# Mutating a minibinder against an HTH hxlR-type domain-containing protein

The target is an HTH hxlR-type domain-containing protein.

Target sequence: MNTDHRSGCPINLSLEVFGDRWSLIILRDMIFGGRRHFRELLNGSIEGIASNILADRLKRLMELGMLTKADDPSHKQKAIYSLTEMAISLVPILAHLGAWGRVWLPVTEELSIRAELLEKGGPPMWEQFMDDLRHEHLGAPGRASGPTVRAILQAGYEAVVARKALGAVRDPA

Starting binder: SKKEAKKERLKIVEKARKLASEPKDYFQKKADKSGDADKYKGPISALKEFIAELDEIEAEIKAQ

This is the structural model for those sequences.
């Protein structure tokens, strides 16, 4: 029986958690998109995840200790998924991953603006984002007032989309 | 209508500006209290740049 994986390298072990095409994207959609229900994750997937893959990956993430599942007190017929501290601690990693992608890959402006703000905001903004998530998912104390980091990032996305919609209307003929 | 659509798009941008302004002030207060301006320089600068980009987007929409 092989219980020790291919190696004890932290990068290798991390890939066993989120090295497939979908696990990190699901976590991204929960962290940045605020999606906590199966239907939200399915219907909001801009990469087009299939329902059987989503179900399998959510189960696996729960087995790994990244997520928990409970009855949603505001949606009696639907479960709600919560990020654990293990998953919330990915915020700095996602900020760095987005920064790398913005340098090397053909990102779109509306998705790039969120990654840029998070990248340039640095550790104090990442700590605030993680505190927002701890409040939302784990019941920790939140800030007394003010918008969450996620709300600010989402508003940036929406502002760029609002500008781009005018550009998309122009008829080149 | 195109006029109604333009108003709605400008409201989206104004909402983003308001949302970004509050945390900029919050981080500035933390910098003042801590006596360590360098610790919060990053998020303050990032939010200022973000707001400046929103101002450019607003100007482009208004010019249409």
């Amino acid at each position: 029986m092989n219980t020790d994986h291919r190696s004890g390298c932290p990068i290798n072990l991390s890939l066993e958690v989120f090295g497939d095409r979908w696990s990190l994207i699901i976590l991204r959609d929960m962290i940045f998109g605020g999606r906590r229900h199966f239907r939200e994750l399915l219907n909001g997937s801009i990469e087009g995840i299939a329902s059987n893959i989503l179900a399998d990956r959510l189960k696996r993430l729960m087995e790994l200790g990244m997520l928990t599942k409970a009855d949603d007190p505001s949606h009696k017929q639907k479960a709600i998924y919560s990020l654990t501290e293990m998953a919330i601690s990915l915020v700095p990693i996602l900020a760095h991953l987005g920064a790398w992608g913005r340098v090397w890959l053909p990102v779109t402006e509306e998705l790039s603006i969120r990654a840029e703000l998070l990248e340039k905001g640095g550790p104090p903004m990442w700590e605030q984002f993680m505190d927002d998530l701890r409040h939302e998912h784990l019941g920790a104390p939140g800030r007394a007032s003010g918008p969450t980091v996620r709300a600010i990032l989402q508003a940036g996305y929406e502002a760029v989309v609002a500008r781009k919609a005018l550009g998309a209307v122009r008829d080149p003929a | 209508s195109k006029k109604e659509a333009k108003k709605e798009r400008l409201k989206i941008v104004e909402k983003a500006r308001k949302l970004a302004s509050e945390p900029k002030d919050y981080f500035q207060k933390k910098a003042d209290k801590s006596g360590d301006a360098d610790k919060y320089k990053g998020p303050i600068s990032a939010l200022k740049e973000f707001i400046a980009e929103l101002d450019e987007i607003e100007a482009e929409i208004k010019a249409q």

Every structure and binding effect here is computed, not measured.

## p.Leu19Pro

Leu19, in the binder's first helix, rests against target Pro147. How does p.Leu19Pro affect recognition of the target?

Predicted recognition suffers badly, and no reliable binding arrangement emerges. Proline lacks a backbone amide hydrogen, so it probably distorts the helix here.

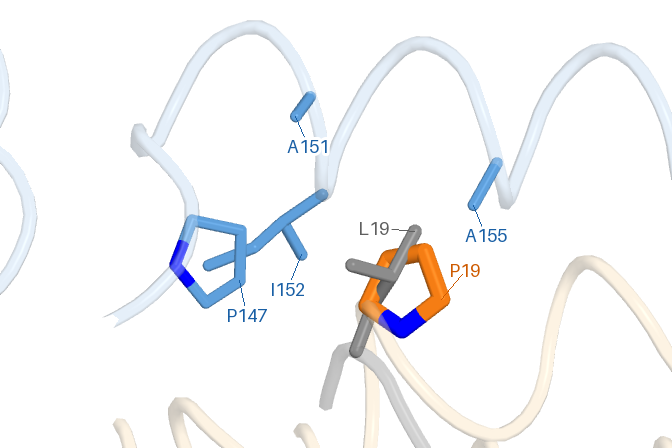
The p.Leu19Pro site near target Pro147, Ala151, Ile152 and Ala155, with the old side chain gray, the new one orange and target residues blue. In every panel, a dashed line is a polar contact in that particular model; a bond that most other predictions lack is treated as absent in the text.

## p.Leu19Ile

Does replacing that same leucine with isoleucine give a tighter binder than the starting design?

No, predicted binding is about as tight. Ile19 keeps target Pro147 and adds Ala151, Ile152 and Ala155, while contacts elsewhere come and go. Either hydrophobic side chain seems to serve, and leucine stays.

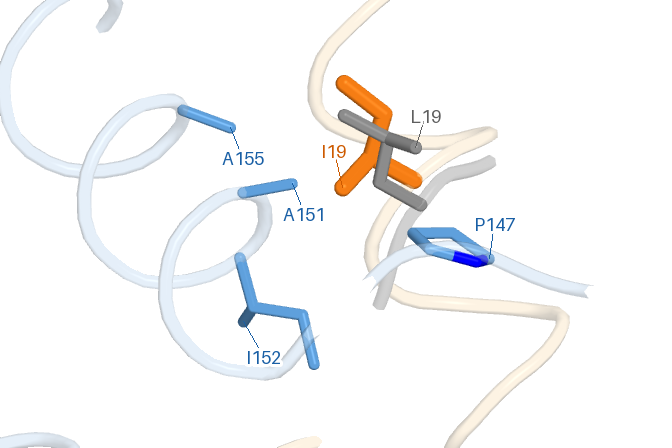
The p.Leu19Ile mutation beside target Pro147, Ala151, Ile152 and Ala155.

## p.Leu47Ser

Leu47, in the binder's second helix, nestles against target Leu117 and Met125. Does p.Leu47Ser make the binder stick better?

No, predicted binding is far worse, and the model cannot place the binder with confidence. Small, polar serine probably leaves this greasy patch uncovered.

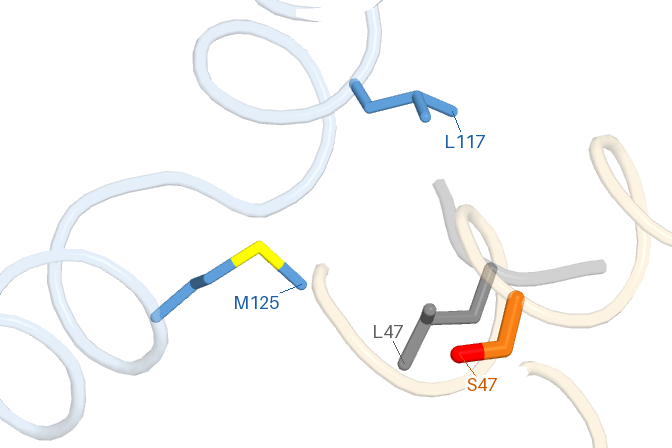
The p.Leu47Ser site with target Leu117 and Met125.

## p.Pro43Asp

Also in the second helix, binder Pro43 lies against target Gly121 and Pro124. What does p.Pro43Asp do to recognition?

Computed recognition falls sharply, leaving no trustworthy docking. Aspartate is likely costly to strip of water against such a nonpolar surface.

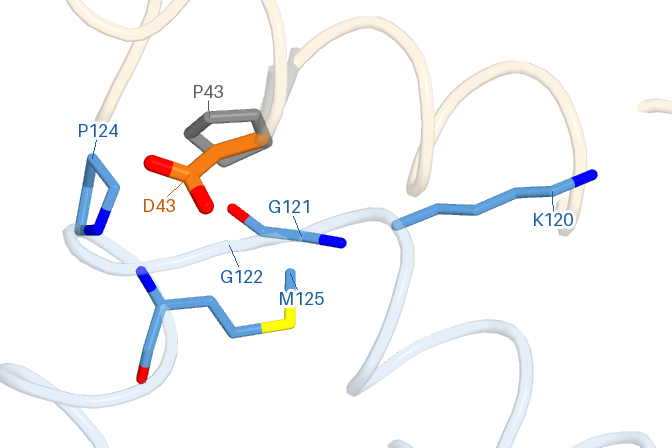
The p.Pro43Asp variant overlaid on the earlier design's pose, near target Gly121, Pro124 and Met125.

## p.Glu53Lys

Glu53, on the binder's second helix, touches target Ile113 and sits near the like charges of Glu109 and Glu116. Does the p.Glu53Lys variant bind more tightly than the starting design?

Yes, it is predicted to bind more tightly. Lys53 forms a salt bridge with target Glu116, apparently turning repulsion into attraction. This variant becomes the current lead.

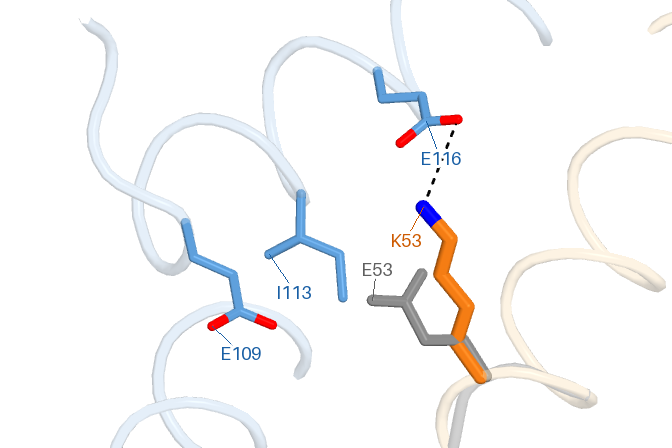
The p.Glu53Lys mutation among target Glu109, Ile113 and Glu116.

## p.Arg9Ala

Arg9, in the binder's first helix, contacts target Ala162 and Ala165 and hydrogen-bonds to the Ala162 backbone. Does p.Arg9Ala help the binder stick?

Yes, predicted binding improves, and the mutation is kept. Ala9 touches only Ala162, but binder Lys2 and Lys6 now reach target Leu166, and Lys2 also meets Val169. Shedding bulk may let this end of the helix settle against the target.

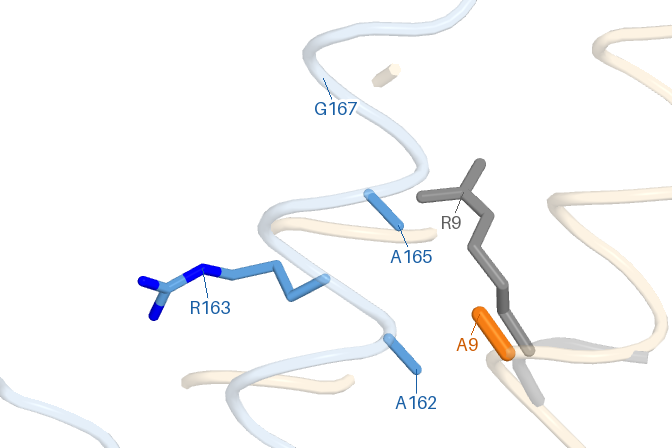
The p.Arg9Ala mutation near target Ala162, Arg163 and Ala165.

## p.Lys2Phe

Binder Lys2 now leans on target Leu166 and Val169. How does recognition respond to p.Lys2Phe?

In the prediction it looks essentially the same, so lysine stays. Phe2 keeps both contacts and adds target Arg170, while binder Gln64 loses a hydrogen bond to the target's Gly167 backbone. The changes may offset each other.

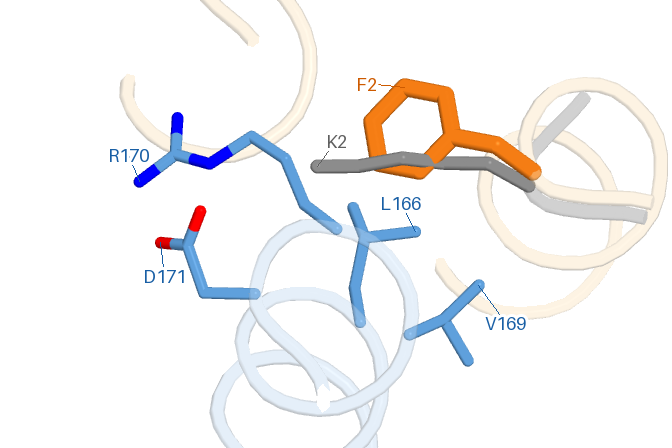
The p.Lys2Phe mutation beside target Leu166, Val169 and Arg170.

## p.Lys39Arg

Lys39, in the binder's second helix, only grazes target Pro124. Does p.Lys39Arg bind more tightly than the current lead?

No, modelled affinity is about equal, and the lead stands. Arg39 forms a salt bridge with target Glu127, but at the rim of an interface, competing water may make such a pair worth little.

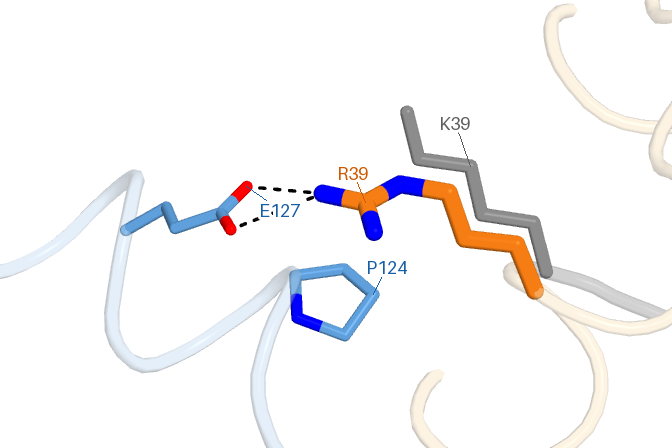
The p.Lys39Arg mutation with target Pro124 and Glu127.

## p.Ala5Glu, p.Pro43Val and p.Glu49Gly

Binder Ala5 brushes target Leu166 and Val169, and Pro43 covers Gly121 and Pro124. Binder Glu49 pairs with target Lys120 but lies near the like-charged Glu116. Do these three mutations together make the binder stick better?

No, predicted binding stays roughly where it was, and none is kept. Glu5 remains peripheral, Val43 adds target Met125, and Gly49 gives up both attraction and repulsion. Individual effects could cancel, but position 43 appears to accept another compact, nonpolar residue.

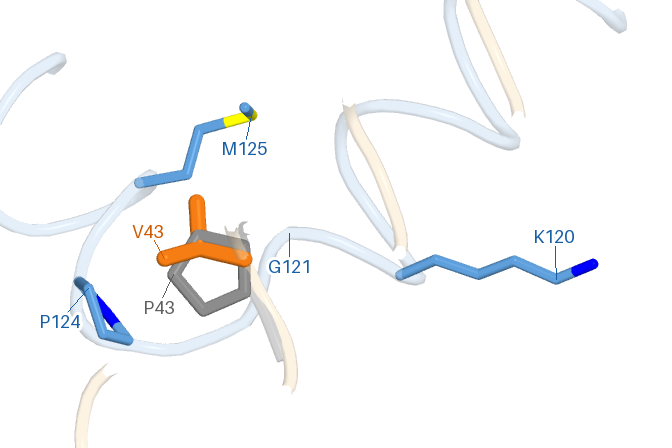
The p.Pro43Val mutation against target Gly121, Pro124 and Met125.

## p.Pro23Gly, p.Phe50Tyr and p.Glu60Asp

Pro23, in the binder's first helix, touches target Ile152. On its second helix, Phe50 sits among target Ile113, Leu117, Ile152 and Gly156, and Glu60 forms a salt bridge with Arg163. What do the three mutations do to recognition?

Predicted recognition improves, making this variant the current lead. Tyr50 keeps the ring's contacts and adds hydrogen bonds to the backbone of target Ile152 and Gly156. Asp60 retains the salt bridge, while Gly23 hardly meets the target. Removing a proline might relax the helix, but this variant cannot show which mutation matters.

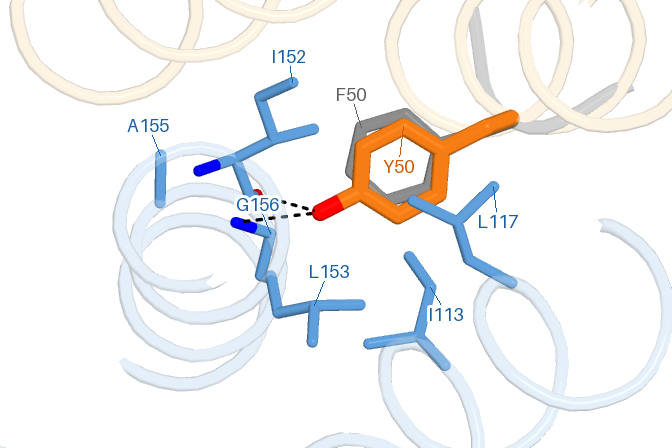
The p.Phe50Tyr mutation among target Ile113, Leu117, Ile152 and Gly156.

## p.Lys2Arg, p.Ala16Leu and p.Lys39Arg

Binder Lys2 contacts target Leu166 and Val169, Ala16 faces Ala155 from the first helix, and Lys39 skims Pro124. Does this triple variant bind more tightly than the current lead?

No, it is predicted to bind less tightly and is dropped. Arg2 hydrogen-bonds to the target backbone at Leu166 and Val169 but nears the positive Arg170, and Arg39 again pairs with Glu127. Leu16 adds target Glu158 and Ala159, while binder Ala9 and Ile12 lose Ala162. The leucine may wedge the helices apart, though its effect is not isolated.

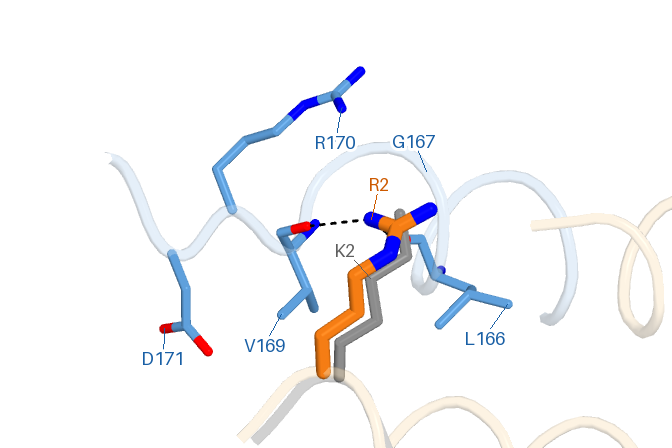
The p.Lys2Arg mutation near target Leu166, Val169 and Arg170.

## p.Leu19Ile in the current lead

Binder Leu19 still rests on target Pro147. Does p.Leu19Ile make the binder stick better in this new background?

No, computed binding holds about level, and leucine stays. Ile19 adds target Ile152 and Ala155, while binder Pro43 loses Gly121. Again, wider contact here brings no clear benefit.

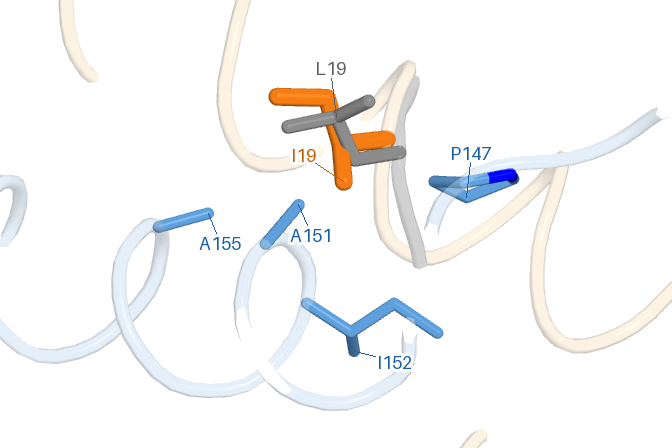
The p.Leu19Ile mutation near target Pro147, Ile152 and Ala155.

## p.Ala16Phe

Binder Ala16 sits against target Ala155. How does p.Ala16Phe, by itself, affect recognition?

Predicted recognition suffers, so alanine stays. Phe16 reaches target Glu158, but binder Ile12 loses that contact, and Pro43 and Gln64 each lose an interaction too. Together with the leucine variant, this suggests there is little room at position 16.

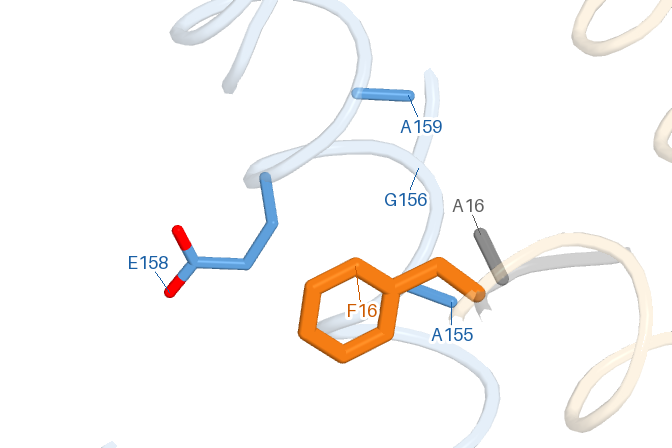
The p.Ala16Phe mutation beside target Ala155, Glu158 and Ala159.

## p.Tyr50Phe

Binder Tyr50 fills a largely hydrophobic site and hydrogen-bonds to the target backbone at Ile152 and Gly156. Does the p.Tyr50Phe variant bind more tightly than the current lead?

No, it is expected to bind about as tightly, and tyrosine is retained. Phe50 loses the hydrogen bonds but touches the same residues. The hydroxyl therefore seems dispensable, hinting that the earlier gain owes more to Gly23, Asp60 or both.

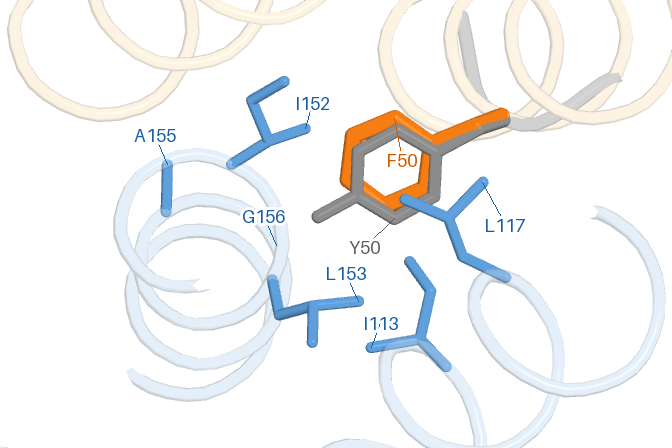
The p.Tyr50Phe mutation among target Ile113, Leu117, Ile152 and Gly156.

## p.Ala9Leu, p.Ile12Tyr and p.Ile61Trp

Binder Ala9 touches target Ala162, and Ile12 spans Glu158, Ala159 and Ala162. Ile61, late in the binder's second helix, meets target Arg163 and Leu166. Do three larger side chains make the binder stick better?

No, predicted binding worsens, and the lead is unchanged. Leu9 adds target Arg163, Tyr12 keeps the same partners, and Trp61 loses Arg163. Crowding is plausible, although no single mutation can be blamed.

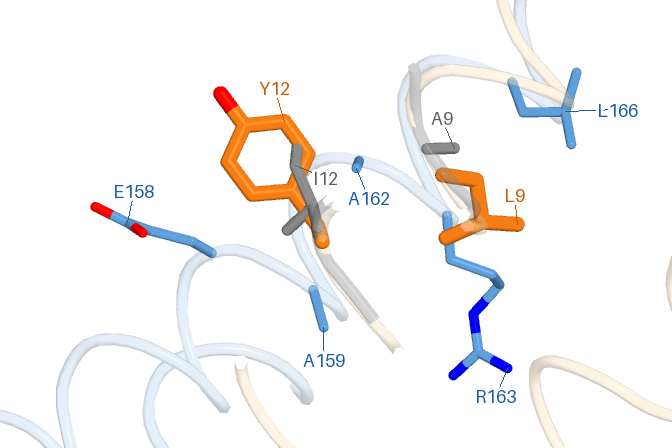
The p.Ile12Tyr and p.Ala9Leu mutations facing target Glu158, Ala159, Ala162 and Arg163.

## p.Glu22Asp

Glu22, in the binder's first helix, lies against target Pro147. What is the effect of p.Glu22Asp on recognition?

Modelled recognition is essentially unchanged, and glutamate stays. Asp22 keeps both the charge and the contact, so side-chain length seems to matter little here.

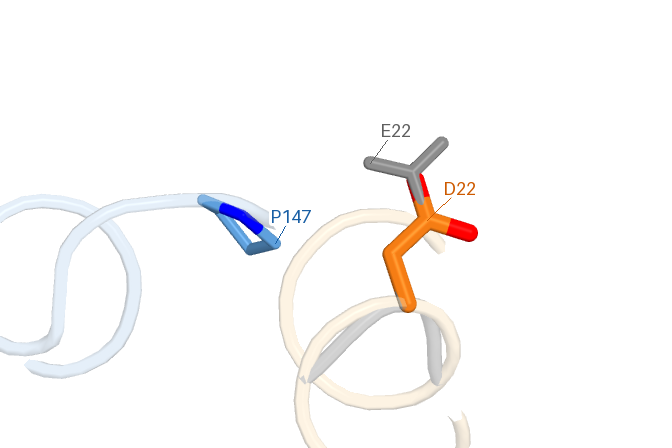
The p.Glu22Asp mutation beside target Pro147.

## What this target wants

The best design carries p.Arg9Ala, p.Pro23Gly, p.Phe50Tyr, p.Glu53Lys and p.Glu60Asp. It is predicted to bind far better than the starting design, with a confidently modelled interface.

Final binder: SKKEAKKEALKIVEKARKLASEGKDYFQKKADKSGDADKYKGPISALKEYIAKLDEIEADIKAQ

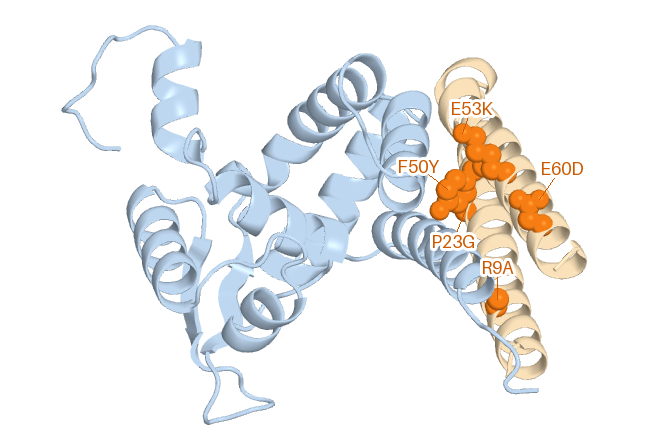
The final complex, with the target pale blue, the binder pale orange and side chains that differ from the start as orange spheres.

The predictions favor a nonpolar core on the binder's second helix: a compact residue at 43 over target Gly121 and Pro124, leucine at 47 against Leu117 and Met125, and phenylalanine or tyrosine at 50. Beside this core, they favor a positive charge at binder position 53, facing target Glu116. An acid at 60 pairs with target Arg163 throughout the leads, though its own contribution is untested.

On the binder's first helix, the predictions favor alanine at 9 and 16, opposite target Ala162 and Ala155, and accept leucine or isoleucine at 19. Glycine at 23 belongs to the best design, but is never tested alone.

They argue against proline at binder position 19, aspartate at 43, serine at 47 and bulk where the first helix meets the target's alanines. Extra peripheral contacts from positions 2 and 39 bring no clear predicted gain.